# Side-chain changes in a minibinder against enterobactin synthase component D

Target, enterobactin synthase component D from Erythrobacteraceae (possibly a single domain): MVPQRREEFAAGRTAVRMAAMEDGSEPFAVPIGIDRAPIWPKGIIGSITHSSDVCLAAISRSERFAAIGIDVEPYATLPPDIAAEVVHEGDGLELESGNAPLTQHDVVGIFSAKEAAYKCQFPLTGSMLGFDALSIRLMPQSHRFEARFEKSVGSFRTGDTLDGGYALVGNHVLTVASISTERWEKLISCDKQAAHA

Starting minibinder, 82 residues: MSRREERDSPEQKKKRREKAEKFAKYLEKKKEKGEYTEEDLKELLIQFLVLQDTDIAIAVYDKKTGKVYTSDSVFEKFEKEQ

The site centred on a target strand running through C55, A57 and I59, whose backbone paired with the binder's first strand. On one side, the binder's third helix lay across a largely nonpolar sheet surface that included target L56, V169, L174 and V176. On the other, the binder met a target helix carrying A15, M18, A19 and the acidic pair E22 and D23.

All structures and binding effects here were predicted by computation, not measured in experiments. Each mutant was built on the running best, which at first was the starting design.

## 1. L45K/A57G/T70S

Binder L45, in the third helix, rested on target L56 and L174. Binder A57 paired with target I59 and touched E22 and D23, while binder loop residue T70 hydrogen-bonded to target E22. With L45K/A57G/T70S, predicted binding dropped sharply.

No reliable bound arrangement emerged. A charge on a nonpolar surface or a flexible glycine in a strand could each have hurt, but their effects were not separated.

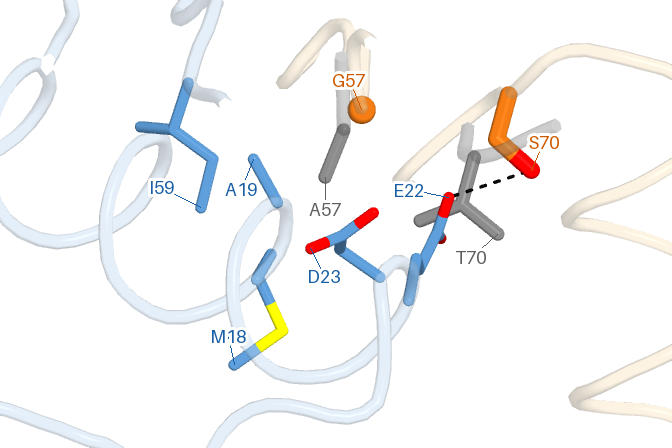
A57G and T70S are shown near target E22, D23 and I59, with old side chains in gray, new ones in orange and target residues in blue. Each close-up shows one of several predicted models, with close polar atoms joined by dashes; the description keeps to bonds found in a majority of the models.

## 2. L45K

Here only the binder leucine lying against target L56 and L174 was replaced. Carrying L45K, the modelled complex appeared less stable than the running best.

Again the binder could not be placed with confidence. Lysine alone was enough to do harm, probably because this hydrophobic patch offered little compensation for stripping water from a charge.

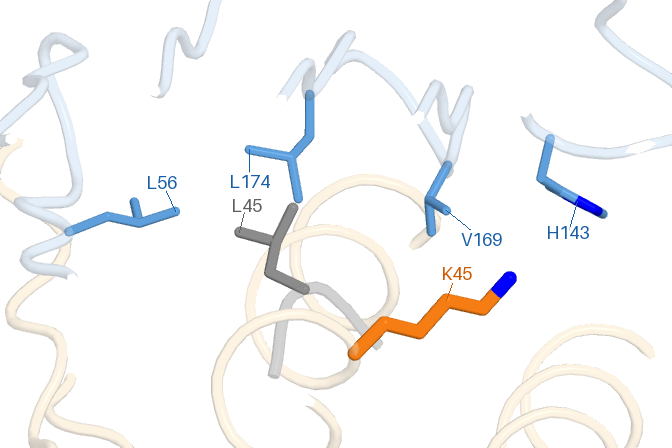
L45K is overlaid on the earlier design's pose, beside target L56, H143, V169 and L174.

## 3. D8N/D53S/I58Y

Binder D8, in the first helix, had no steady contact. Binder loop residue D53 formed a salt bridge with target R64 and touched F65, and binder strand residue I58 grazed target A19, A57 and A58. Set against the running best, D8N/D53S/I58Y was superior in predicted binding and was carried forward.

Binder Y58 settled against target A58, S53 kept target F65 without the salt bridge, and N8 brushed target D23. Binder R7 also gained contacts with target E22 and D23, and binder L45 with target V169. Fuller packing by tyrosine may have helped, though no single change could be credited.

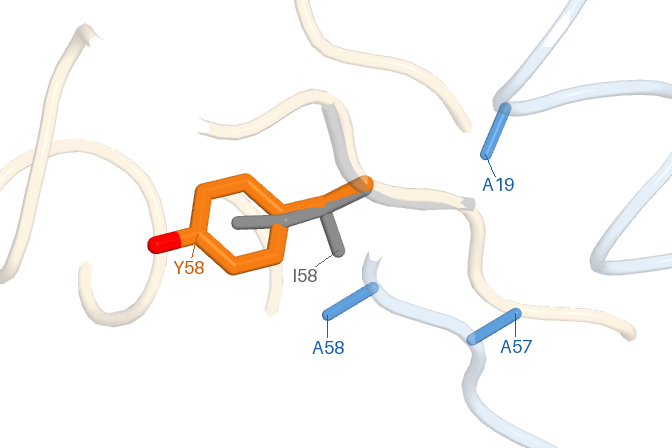
I58Y is shown with target A19, A57 and A58.

## 4. K42Y/Y58H/T70S

Binder K42, in the third helix, touched target V54, while Y58 lay on target A58 and T70 hydrogen-bonded to target E22. When K42Y/Y58H/T70S was tried, modelled binding dropped.

Y42 still met target V54 and S70 kept the hydrogen bond, but S70 lost its packing and H58 only skimmed the target. Looser packing by these smaller residues was a plausible cause, although neither was tested alone.

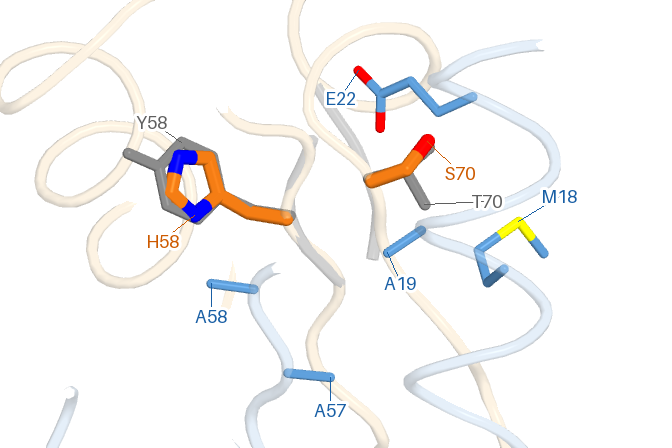
Y58H and T70S are shown among target M18, A19, E22, A57 and A58.

## 5. R4Q

Binder R4, in the first helix, made a salt bridge with target D23 and a hydrogen bond with S25, but also lay against the positive R61. With R4Q, the computed complex appeared about as stable as the running best, and R4 was retained.

Glutamine touched only target R61. Losing an attraction and a repulsion together may have left little net effect.

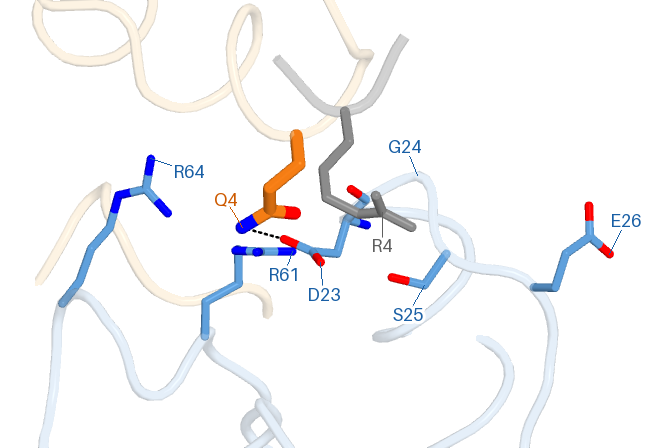
R4Q is shown near target D23, S25 and R61.

## 6. T70K

Binder T70 both leaned on target E22 and hydrogen-bonded to it. Compared with the running best, T70K was inferior in predicted binding.

Lysine lay against target M18 instead of forming a salt bridge with E22. The binder shifted, and its R7 lost a hydrogen bond to the target E22 backbone. The long side chain apparently fitted poorly despite its complementary charge.

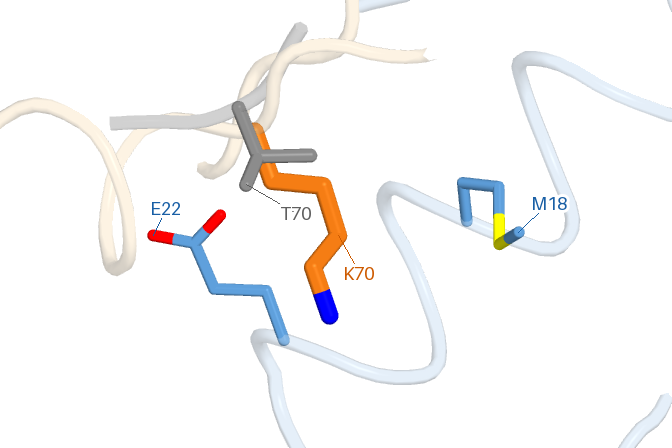
T70K is shown beside target M18 and E22.

## 7. T70N

The same binder threonine, bonded to target E22, next became asparagine. Predicted binding held steady, and the running best kept T70.

N70 touched target E22 without the hydrogen bond, and binder A57 gained contact with target A19. That bond therefore seemed dispensable when a compact polar residue occupied the position.

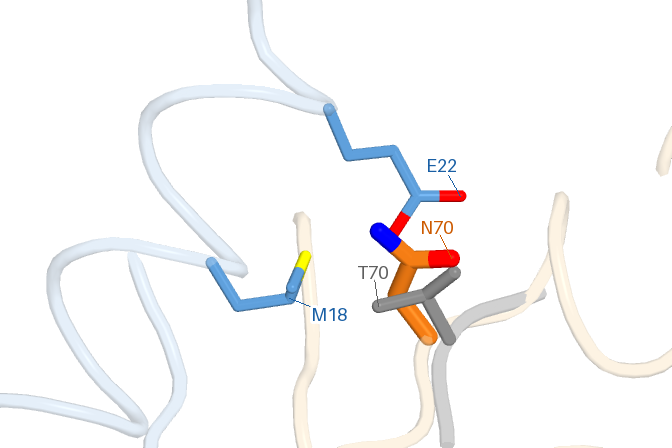
T70N is shown beside target M18 and E22.

## 8. A57L/Y58H/D72P

Binder A57 touched target D23 and paired with I59, and binder Y58 rested on target A58. Binder D72, in the fourth helix, lay against the similarly charged target E22. Carrying A57L/Y58H/D72P, the modelled complex appeared far less stable than the running best.

L57 added contacts with target A19 and E22, while H58 and P72 kept their neighbours. However, binder R4 lost target R61, and binder R7 lost its hydrogen bond to the target backbone. Crowding by leucine or backbone restriction by proline may have contributed, but the blame could not be divided.

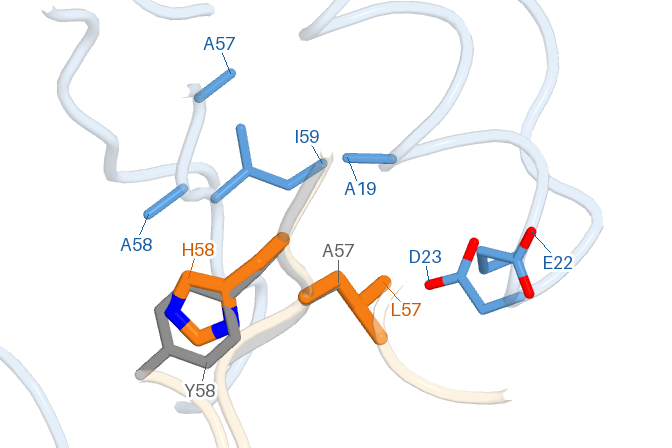
A57L and Y58H are shown with target A19, E22, D23, A58 and I59.

## 9. L41K

Binder L41, in the third helix, touched target V169 and G170, where a strand gave way to a loop. Set against the running best, L41K was far superior in predicted binding and was carried forward.

K41 retained only the contact with target G170, so the contacts did not explain the gain. Possibly this position lay close enough to solvent to suit a charge, unlike binder position 45.

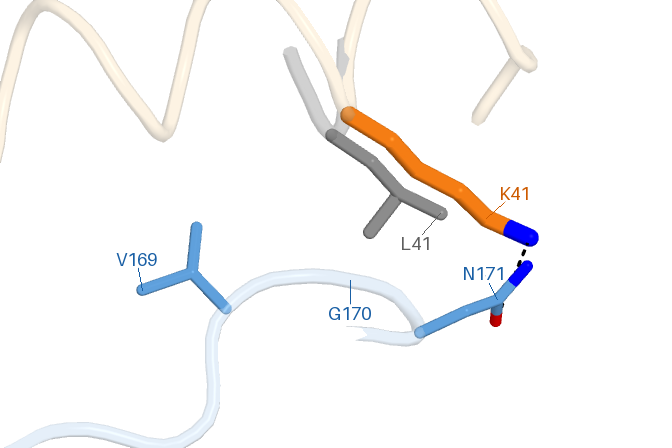
L41K is shown next to target V169, G170 and N171.

## 10. S71A

Binder S71, in the fourth helix, hydrogen-bonded to target E22 through both backbone and side chain. With S71A, computed binding held steady, and serine stayed.

Alanine preserved the backbone bond, suggesting that the hydroxyl added little.

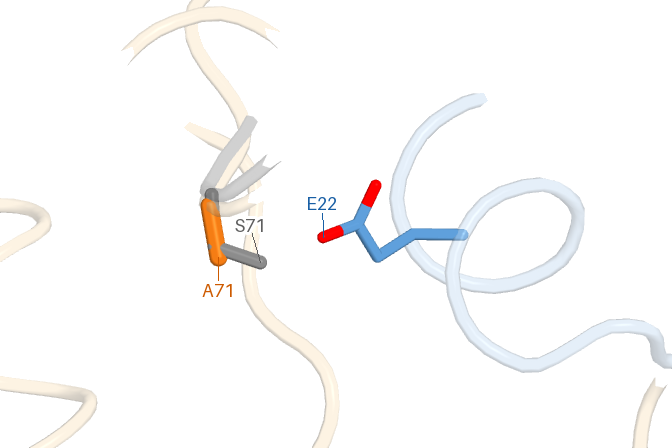
S71A is shown with target E22.

## 11. A59V

Binder A59 paired with target A57 and pointed its methyl group toward A15, M18 and A19 of the target helix. Carrying A59V, the predicted complex appeared less stable than the running best.

Valine kept all those contacts, so no lost interaction explained the result. Although valine generally suits strands, the space against this helix was probably too tight for a branched side chain.

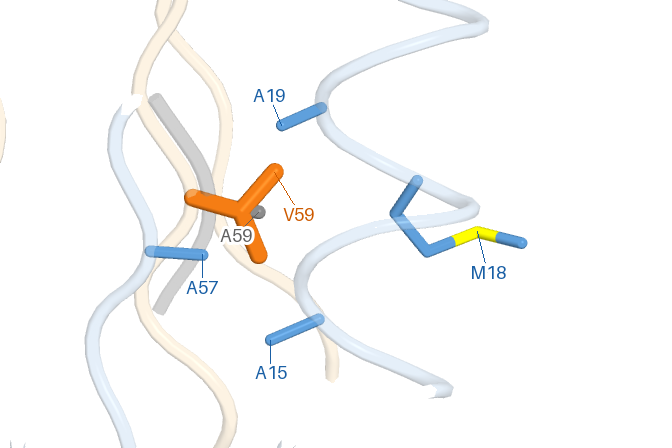
A59V is shown among target A15, M18, A19 and A57.

## 12. F48R

Binder F48, in the third helix, spread over target G165, Y166, A167, V169 and L174. Against the running best, F48R was far inferior in modelled binding.

Arginine reached only target A167 and V169. Binder Q52, S53 and S71 also lost interactions, and gains elsewhere did not compensate. This patch likely needed the broad nonpolar face of the ring, which a flexible, charged side chain could not supply.

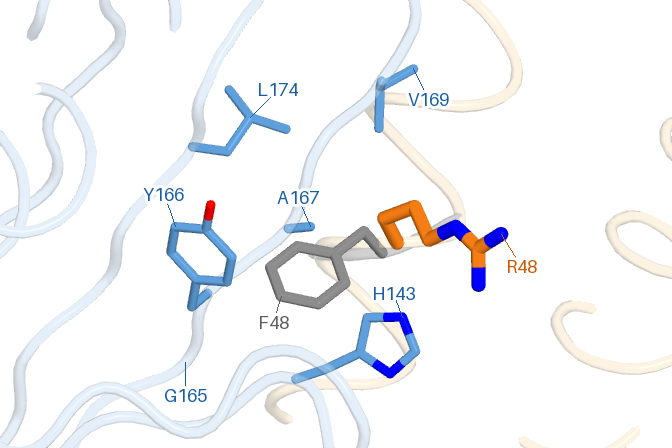
F48R is shown against target G165, Y166, A167, V169 and L174.

## 13. L44S

Binder L44, a helical turn from K41, rested on target V169. When L44S was tried, predicted binding rose, and this mutant became the running best.

Serine only grazed target V169 and G170, while binder loop residue Y36 gained contact with G170. Removing bulk may have let the binder settle more comfortably around this target loop.

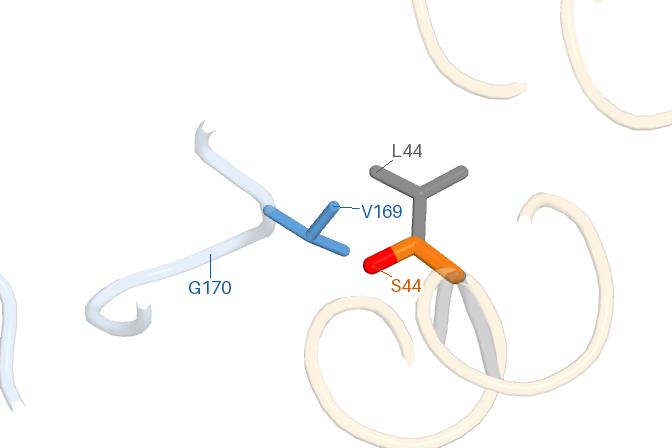
L44S is shown beside target V169 and G170.

## 14. K63M

Binder loop residue K63 hydrogen-bonded to target H50 and the S51 backbone, paired with target D53, and touched V54. With K63M, the modelled complex appeared as stable as the running best, which kept lysine.

Methionine preserved the backbone pairing and met target E8 and A11, while binder Y36 lost target G170. New packing may have offset the missing side-chain hydrogen bonds.

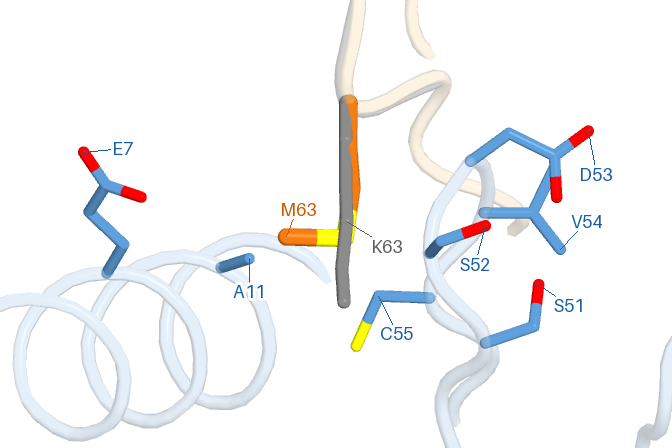
K63M is shown near target A11, S51, D53 and V54.

## 15. R7K

Binder R7, in the first helix, touched target E22 and D23, forming a salt bridge with E22 and a hydrogen bond to its backbone. In predicted binding, R7K was indistinguishable from the running best and was not adopted.

Lysine lost the salt bridge but kept the hydrogen bond and reached target G24. Binder N8 also bonded to the target D23 backbone, perhaps balancing the loss.

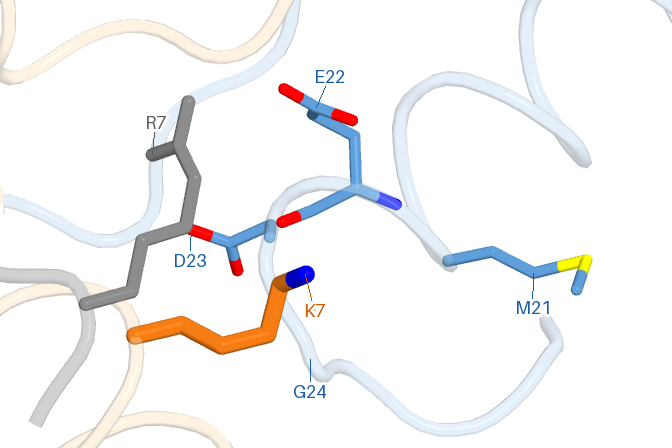
R7K is shown with target E22, D23 and G24.

## 16. S71A

Binder S71 still made both hydrogen bonds to target E22 in the design that now included L44S. When S71A was tried in this setting, modelled binding held steady, and serine remained.

As before, the backbone bond survived, supporting the inference that the hydroxyl was optional.

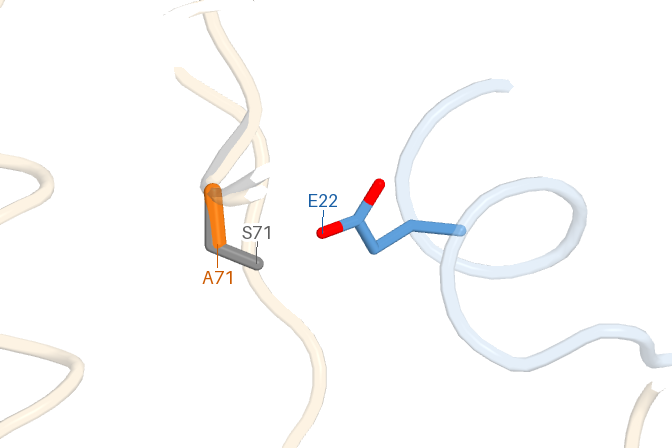
S71A is shown next to target E22.

## 17. Q52L

Binder Q52, at the end of the third helix, lay against target V176. Carrying Q52L, the computed complex appeared about as stable as the running best, so glutamine stayed.

Leucine touched target V176 and G165, but binder F48 lost its own contact with G165. Packing seemed to have been redistributed rather than increased.

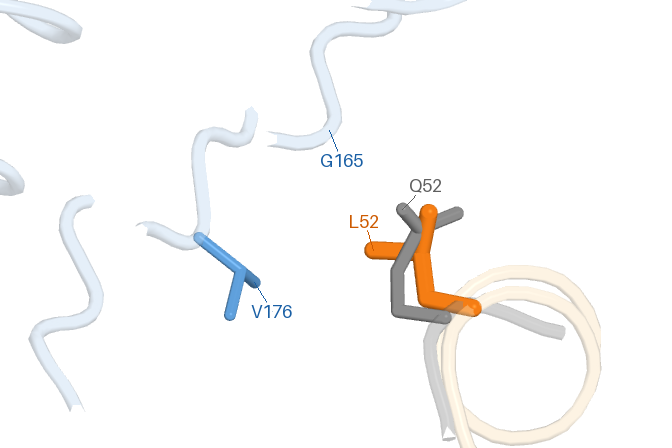
Q52L is shown beside target G165 and V176.

## 18. R7E/A59M/K64M

Binder R7 engaged target E22 and D23, binder A59 faced the target helix, and binder loop residue K64 formed a salt bridge with target D53. Set against the running best, R7E/A59M/K64M was inferior in predicted binding.

E7 had no steady contact and M64 scarcely reached target D53, so both salt bridges disappeared. M59 kept the strand pairing and added target T14, while binder K63 lost target H50. Poorer charge matching and crowding at position 59 were both plausible, but neither was isolated.

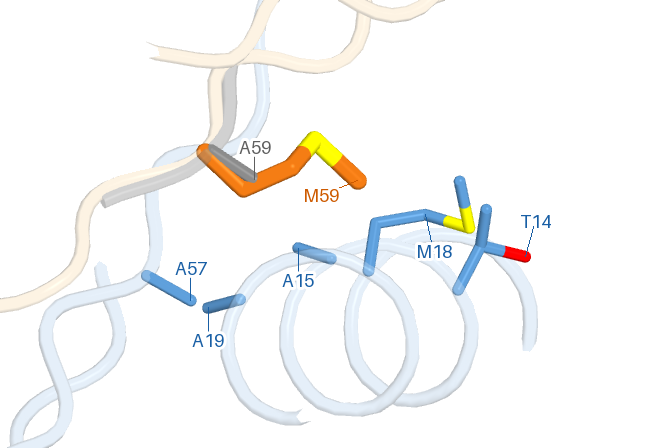
A59M is shown among target T14, A15, M18, A19 and A57.

## The resulting design and the target's preferences

The overall best was mutant 13, which carried D8N/L41K/L44S/D53S/I58Y relative to the start. Its predicted binding was far better than that of the starting design, and its interface was modelled with confidence.

Final sequence: MSRREERNSPEQKKKRREKAEKFAKYLEKKKEKGEYTEEDKKESLIQFLVLQSTDIAYAVYDKKTGKVYTSDSVFEKFEKEQ

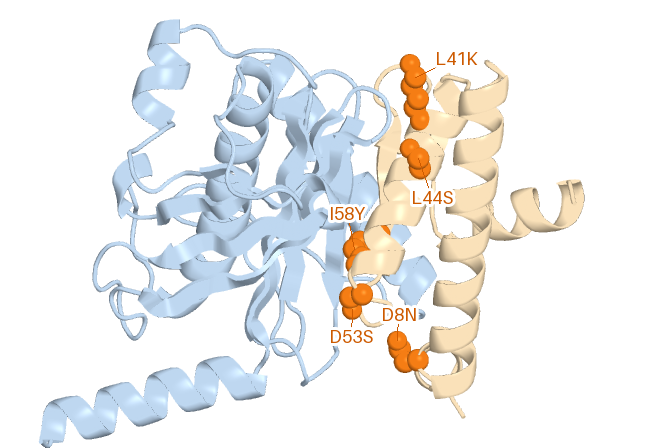
The whole final complex is shown with the target in pale blue, the binder in pale orange and the side chains that differ from the start as orange spheres.

The predictions favored a binder whose A57, A59 and Y61 paired with the backbone of target I59, A57 and C55. Alanine suited binder position 59, where even valine was costly. Alanine at 57 and tyrosine at 58 belonged to the best design, although the evidence for them came only from combined changes.

Along the binder's third helix, the predictions favored hydrophobic L45 and aromatic F48 over the target sheet, but lysine at 41 and a small serine at 44 near target G170. Neighbouring leucines in one helix thus called for different treatment, depending on the surface each faced.

Around target E22 and D23, the favored binder had a positive residue at 7 and a compact polar one at 70. Individual side-chain hydrogen bonds at binder positions 4, 63, 70 and 71 could be given up with little predicted effect. The changes to avoid were a positive charge at 45 or 48, extra bulk at 59, and a long lysine at 70.